Side-chain edits in a nanobody against Protein enhancer of rudimentary

Target, Protein enhancer of rudimentary: MSHTILLVQPGARPETRTYCDYESVNECMEGVCKIYEEHLKRRNPNTPTITYDISQLFDFIDTLIDISCLVYQKSTNTYAPYNKDWIKEKIYVLLRQAAFSPNA

Starting nanobody, numbered sequentially along its chain: QVQLVETGGGLVQPGGSLRLSCTASGFTFSDHAMRWVRQAPGKGLEWLSGILYRVRLATYADSVKGRFTISRDNAKNTLYLQMNSLQPDDTAVYFCAADSSYDGSGLFSIDGLDYWGQGTQVTVSS

Co-folded model of the target and the binder:
């Protein structure tokens, strides 16, 4: 488990910057999903169970001015930076496991 | 005792809609990724859709994308499938399934330890 810091700048103004920390990379990726879920809840306040797919999530991520994360490296006691494309790939991995499809 | 009970099936005309429900008991619903699967007469199982458990991220088979919507209400231990624009080849028994999330990391499992419901019949007749 690696402490992970998510860095987000949703809009062009620097005061829109925010960060969240997580106990693992996977929890951080779920945190990215939750940011989009809060966006959906604000736009659809009367729909408490809004479901979305990965293309909608990735389109939303692409609207952000910046998104990246810092992942703790125990071997060096430092944080390694990862970009938007790496974040998208990790989210895809989480989703692929839920999309069980035995071509029997 | 683990139970998944599907309801909401029935007879519908082509172009119609149905909403299936799957009510869970005997396990912690909010810790499991959930799926919908169907079996048409004389055919094998066809995976339709899945949804993660701590967030509402979902995926769909190409055959139902745009017509079917998966959702879940963890407070009611209930999984849903909204089916729109139904056609005769959507006729099948529809099952919900719960993936085990136990793999040591708090994620969902890839294989094998699914809980399944008894299914609900959906018939689309012209």
């Amino acid at each position: 488990m690696s402490h992970t810091i998510l860095l987000v700048q949703p809009g062009a103004r620097p005061e829109t910057r925010t960060y969240c920390d997580y106990e693992s990379v996977n929890e951080c990726m779920e945190g990215v999903c939750k940011i989009y879920e809060e966006h959906l809840k604000r736009r659809n306040p009367n729909t408490p169970t809004i479901t979305y797919d990965i293309s909608q999530l990735f389109d939303f991520i692409d609207t952000l001015i910046d998104i990246s994360c810092l992942v703790y490296q125990k071997s060096t006691n430092t944080y390694a930076p990862y970009n938007k494309d790496w974040i998208k790939e990790k989210i895809y991995v989480l989703l692929r496991q839920a999309a069980f499809s035995p071509n029997a | 005792q683990v139970q998944l009970v599907e309801t909401g099936g029935g007879l519908v005309q082509p172009g119609g809609s149905l909403r299936l429900s799957c009510t869970a008991s005997g396990f912690t619903f909010s810790d499991h990724a959930m799926r919908w699967v169907r079996q048409a007469p004389g055919k094998g199982l066809e995976w339709l859709s899945g949804i993660l458990y701590r967030v509402r991220l979902a995926t769909y088979a190409d055959s139902v994308k745009g017509r079917f919507t998966i959702s879940r209400d963890n407070a009611k231990n209930t999984l849903y499938l909204q089916m729109n624009s139904l056609q005769p080849d959507d006729t099948a028994v529809y099952f919900c399934a719960a993936d085990s999330s136990y793999d040591g990391s708090g994620l969902f499992s890839i294989d094998g330890l699914d809980y399944w419901g008894q299914g609900t019949q959906v018939t689309v007749s012209s």

All structures and binding outcomes here were predicted by computer, and none was measured.

The R56Y substitution in the binder's CDR2 greatly enhanced predicted affinity. With R56, the starting design had no reliable placement on the target. Y56 packed against target E37 and I50, and its backbone formed a hydrogen bond to E37. An aromatic ring probably suited the nonpolar I50 better than a flexible, charged arginine did. This variant became the template, the best design so far and the base for further edits.

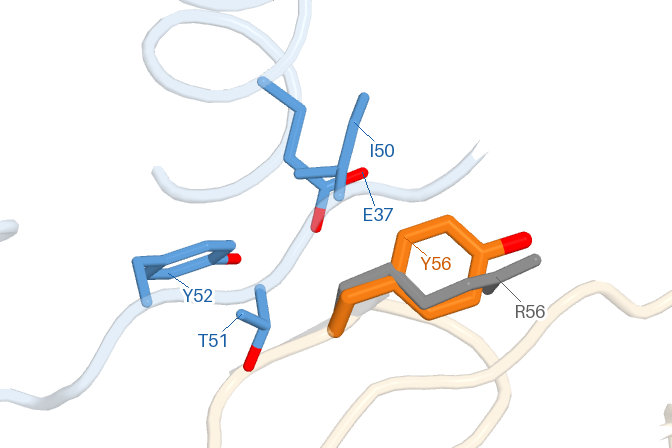
R56Y near target E37, I50 and Y52, with the old side chain gray, the new one orange and target residues blue. Each close-up shows one of several predicted models, with close polar atoms joined by dashes; the text counts only contacts that most of the models share.

Against the target, the I51L and Y56R form was predicted to perform far worse than the template. Binder I51 had only grazed target T51, whereas Y56 had packed on E37 and I50, and the variant could not be placed with confidence. The return to arginine was the likelier cause, since it undid the previous edit.

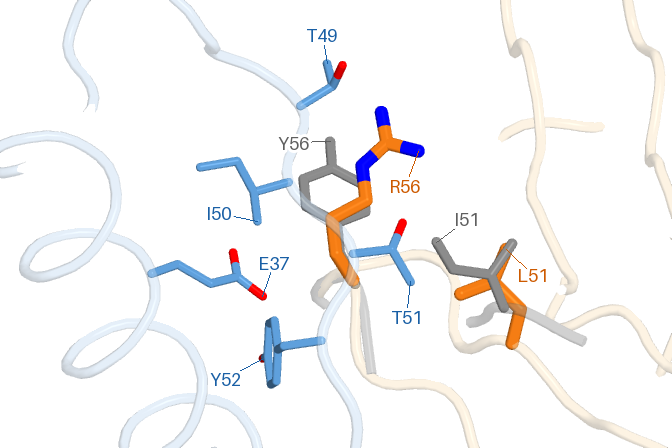
Y56R and I51L beside target E37, I50 and T51.

L57W with L107F left the binder's modelled hold much looser. Binder L57 had rested on target Y52, D53 and I54, and L107, in CDR3, on target A98. No convincing complex remained. Either ring may have been too bulky for a space that fitted leucine.

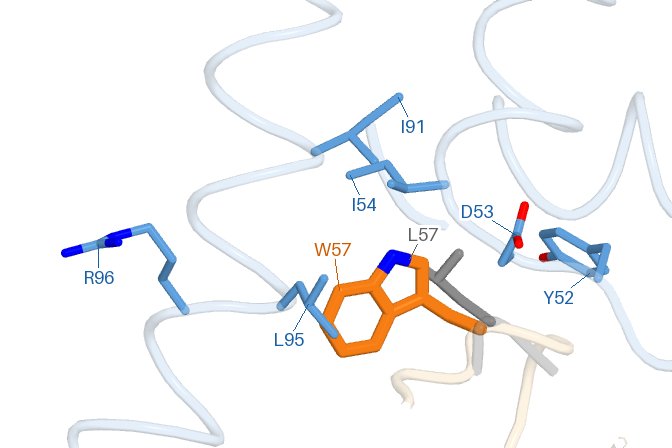
L57W laid onto the template's pose, among target Y52, D53, I54 and L95.

The L52W, R54K and G104F variant was expected to be far less able to bind. In the template, binder L52 brushed target A98, R54 lay against target E30, and G104 had no steady contact. The variant's position was uncertain, perhaps because two large rings were hard to accommodate, though the lysine could also have contributed.

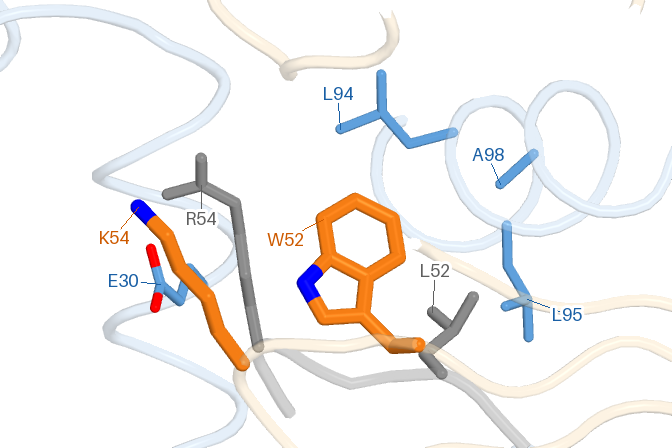
R54K and L52W with target E30, L94, L95 and A98.

The L57I, T59N and G106N substitutions were about neutral for predicted affinity. Binder I57 kept leucine's contacts with target Y52, D53 and I54 and added L95, while N59 lost threonine's packing on L95. Position 106 traded light contact with target A98 and A99 for light contact with R96. Isoleucine, nonpolar and the same size as leucine, seemed an acceptable replacement. The template stayed as it was.

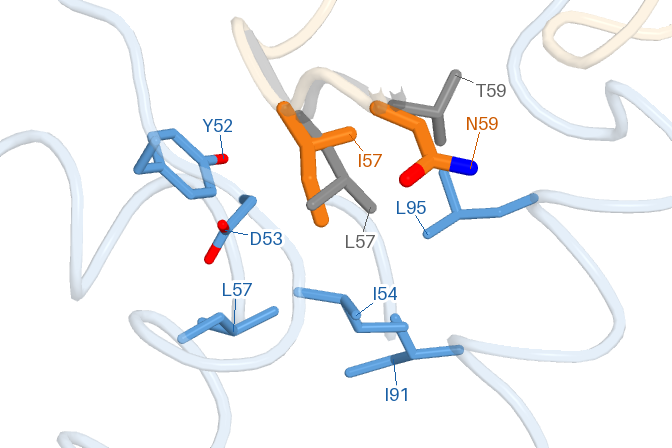
L57I and T59N near target Y52, D53, I54 and L95.

The R54Y, V55W and S105F form fared far worse than the template in prediction. Binder V55 had sat against target helix residues E30, C33, K34 and E37, with R54 on E30 and S105 just reaching A98. The variant found no dependable pose. Tryptophan plausibly crowded the helix, but three rings arrived together.

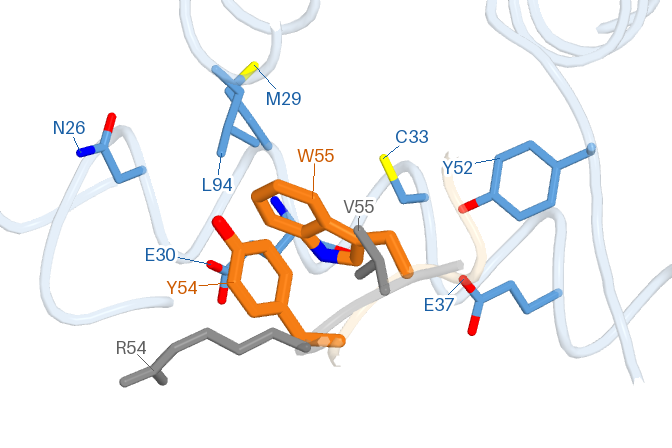
V55W and R54Y laid onto the template's pose, by target E30, C33 and E37.

S105I with F108E left the computed hold tighter. Binder F108 had packed on target L95 and A99, and E108 instead formed a salt bridge with target R96. Position 105 stayed peripheral, with isoleucine brushing Q97 as well as A98. The new charge pair was the more evident explanation, although neither edit was tested alone. Both entered the template.

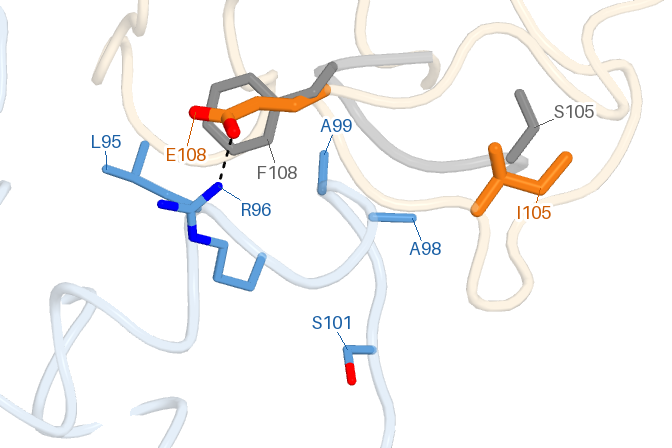
F108E and S105I with target L95, R96, A98 and A99.

The L57T variant was predicted to be much less able to bind. Binder L57 had packed on target Y52, D53, I54 and L95. Threonine lost the D53 contact, kept the others and gained a hydrogen bond to Y52. That bond apparently could not repay the loss of nonpolar surface among mostly hydrophobic neighbours.

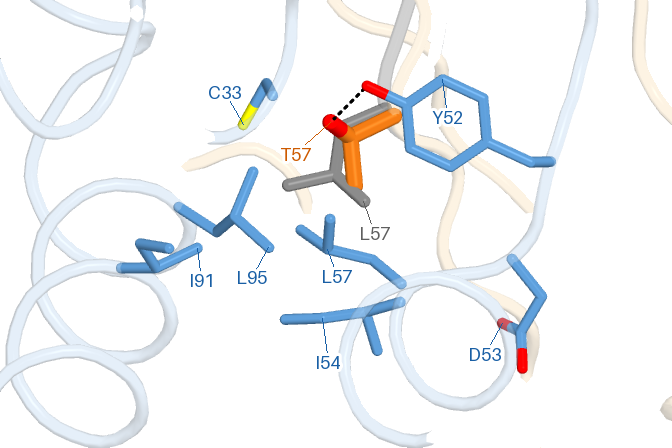
L57T among target Y52, D53, I54 and L95.

The V55Q substitution sharply reduced predicted affinity. Binder V55 had fitted against target E30, C33 and K34, and with glutamine the complex was no longer well defined. This single edit suggested that the helix face preferred a compact, nonpolar side chain. Although glutamate and lysine end in charges, their carbon stems can offer such a residue a packing surface.

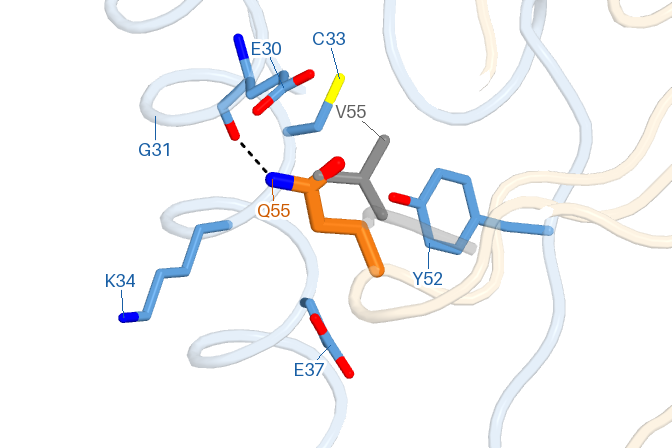
V55Q facing target E30, C33, K34 and E37.

Against the target, the L52I and Y102K form was computed to perform far worse than the template. Binder L52 had skimmed target A98 and A99, whereas I52 packed on L95 and F100. Neither residue at binder position 102 made steady contact. The contacts did not explain the loss.

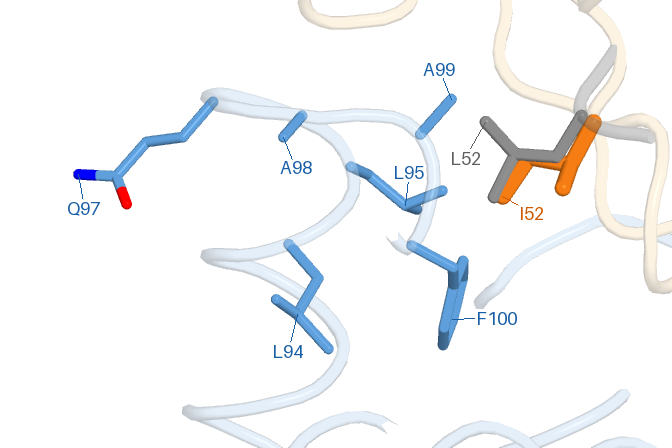
L52I near target L95, A98, A99 and F100.

Y56R, I105G and E108Y together left the predicted hold far looser, and the binder shifted on the target. Its R56 kept the backbone bond to target E37 and gained one to Y52, but packed on those residues instead of I50. Y108 lay on target L95 with the R96 salt bridge gone, and G105 grazed R96 in place of Q97 and A98. Losing the ring at 56 and the charge pair may both have mattered.

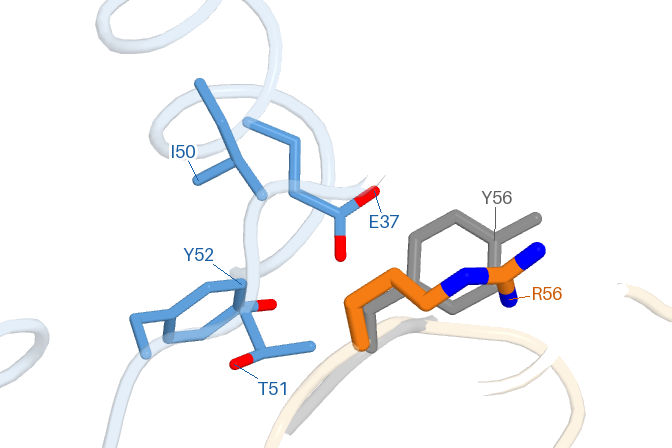
Y56R beside target E37, I50 and Y52.

The Y56L and L57M variant was expected to be less able to bind. Binder L56 retained the contacts with target E37 and I50, M57 retained all of leucine's partners, and R54 gained a backbone hydrogen bond to target K34. With no partner lost, the decline may have reflected a poorer fit in shape at either position.

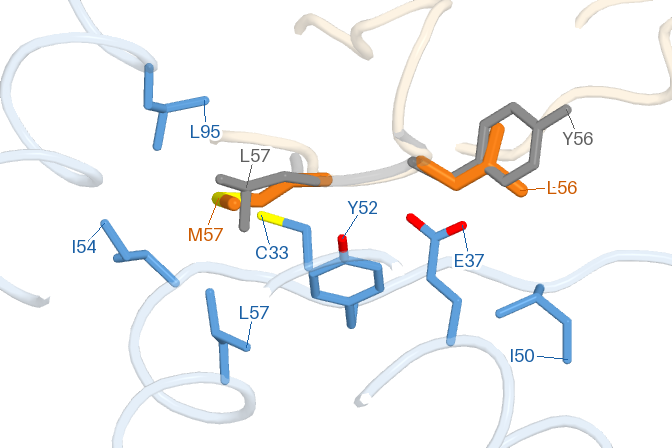
L57M and Y56L with target E37, I50, Y52, I54 and L95.

The Y56S and I105G substitutions reduced modelled affinity. Binder S56 kept the bond to target E37 and added hydrogen bonds to the backbone of I50 and Y52, but no longer packed on I50. G105 brushed target R96 instead of Q97 and A98, and binder Y53 gained a hydrogen bond to the backbone of target F100. The added bonds seemingly did not replace the ring's packing, though Y56S was not isolated.

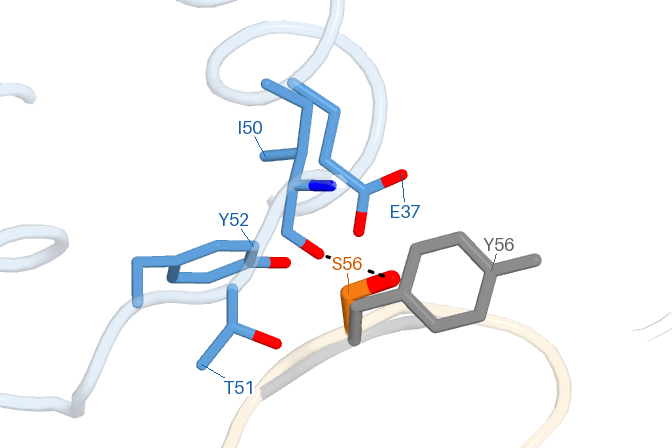
Y56S near target E37, I50 and Y52.

The Y56R, L107F and E108F form was predicted to fall far below the template. Binder Y56 had packed on target I50, L107 had packed on L95, and E108 had paired with R96. With all three replaced, no trustworthy pose emerged, possibly because both CDR2 and CDR3 lost anchoring.

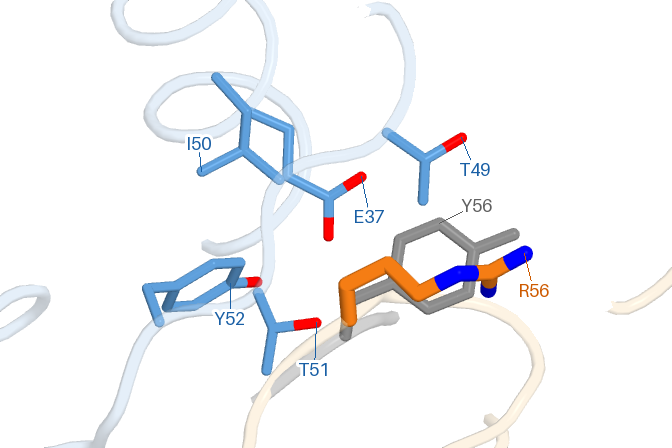
Y56R with target E37, T49, I50 and Y52.

Y53N, Y102K and I105G left the modelled hold tighter. Binder Y53 had packed on target A99, while N53 had no steady partner. Position 102 made no lasting contact before or after, and G105 brushed target Q97 and A98 as isoleucine had. The contacts offered no explanation for the gain. All three edits joined the template. Y102K and I105G had each appeared in losing variants, which suggested that their companion edits had caused those losses.

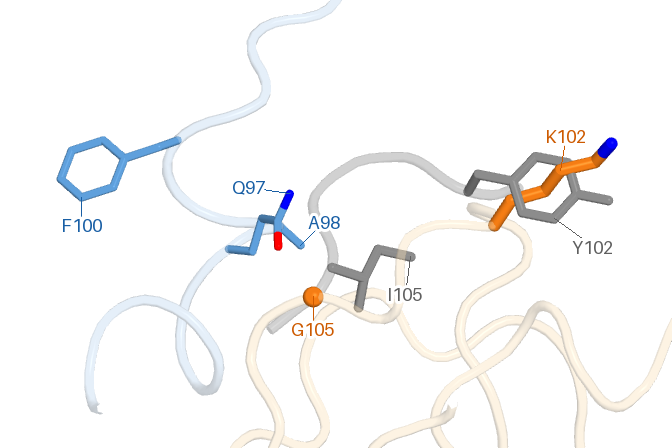
I105G and Y102K with target Q97, A98 and F100.

The A58L variant was computed to be far less able to bind. Binder A58 had shared a backbone hydrogen bond with target Y52, and with leucine the binder could not be reliably placed. Such a bond needs the two main chains close together, and a larger side chain may have obstructed that approach.

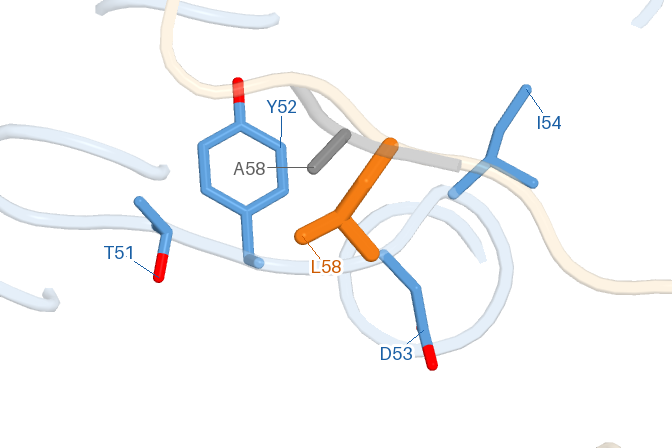
A58L beside target T51, Y52, D53 and I54.

The L52S and S100T substitutions greatly reduced predicted affinity. Binder L52 had packed on target L94, whereas S52 only grazed target F100, and binder position 100 had no steady contact either way. Binder R54 and V55 gained packing on F100, and Y56 on E37, but L107 lost its backbone bond to target L95. Removing the leucine may have disturbed how both loops sat against that helix.

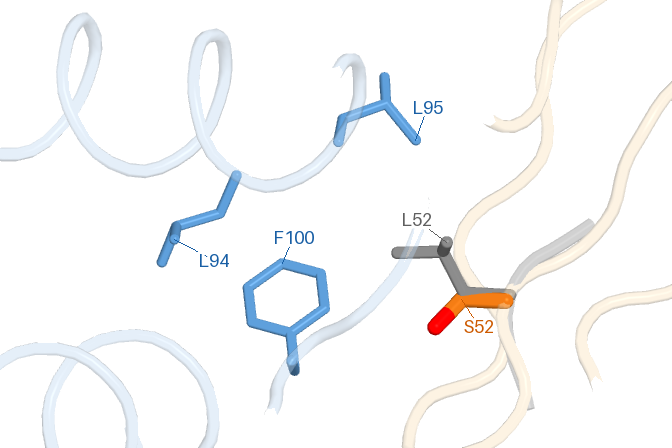
L52S near target L94, L95 and F100.

Against the target, the V55K and T59F form was expected to do far worse than the template. Binder V55 had packed on target E30, C33 and K34, while T59 had scarcely reached L95. The variant had no settled pose. A long, charged lysine probably suited the valine's site poorly, in keeping with V55Q, though T59F could have shared the blame.

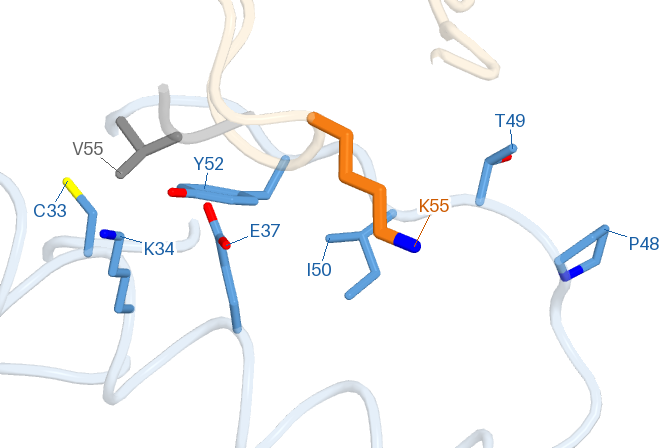
V55K laid onto the template's pose, by target C33, K34 and E37.

V55A, Y56N and L57N left the predicted hold much looser. The original binder residues had spanned the target from the helix around C33, through I50 and Y52, to I54 and L95. Their smaller or more polar replacements gave no credible complex, probably because too much nonpolar surface was removed at once.

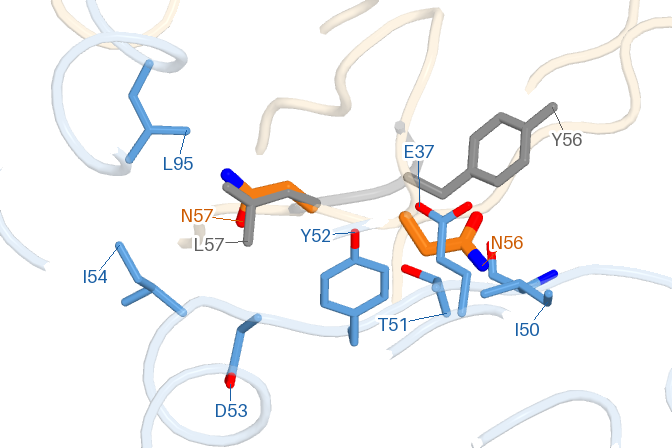
L57N and Y56N laid onto the template's pose, among target I50, Y52, I54 and L95.

The best design overall was the last template, which carried Y53N, R56Y, Y102K, S105G and F108E and was predicted to bind far better than the start, with a well-defined interface.

Its sequence: QVQLVETGGGLVQPGGSLRLSCTASGFTFSDHAMRWVRQAPGKGLEWLSGILNRVYLATYADSVKGRFTISRDNAKNTLYLQMNSLQPDDTAVYFCAADSSKDGGGLESIDGLDYWGQGTQVTVSS

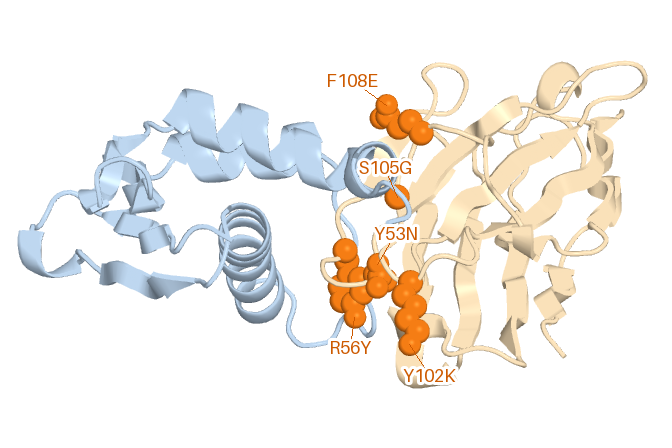
The whole final complex, with the target pale blue, the binder pale orange and side chains that differ from the start as orange spheres.

The predictions favored an interface carried by CDR2: a compact valine at 55 against target E30, C33 and K34, tyrosine at 56 on I50, and leucine or perhaps isoleucine at 57 among Y52, D53, I54 and L95. A small alanine was preferred at 58, where the backbone bonded to target Y52. Beside these, binder L52 packed on target L94, and R54 formed a salt bridge with E30. In CDR3, the favored designs had leucine at 107 against target L95 and glutamate at 108, although its salt bridge to R96 was not among the final contacts. Framework residues Y60, I70, S71 and D73 met the target's loop at T49, T51 and D53, but were never varied.

The clearest things to avoid, on these predictions, were glutamine at 55, arginine at 56, threonine at 57 and leucine at 58, each isolated by a single edit. Combined edits argued less firmly against replacing binder L52 or putting large rings at 55, 57 or 107. Added hydrogen bonds did not appear to make up for lost nonpolar packing.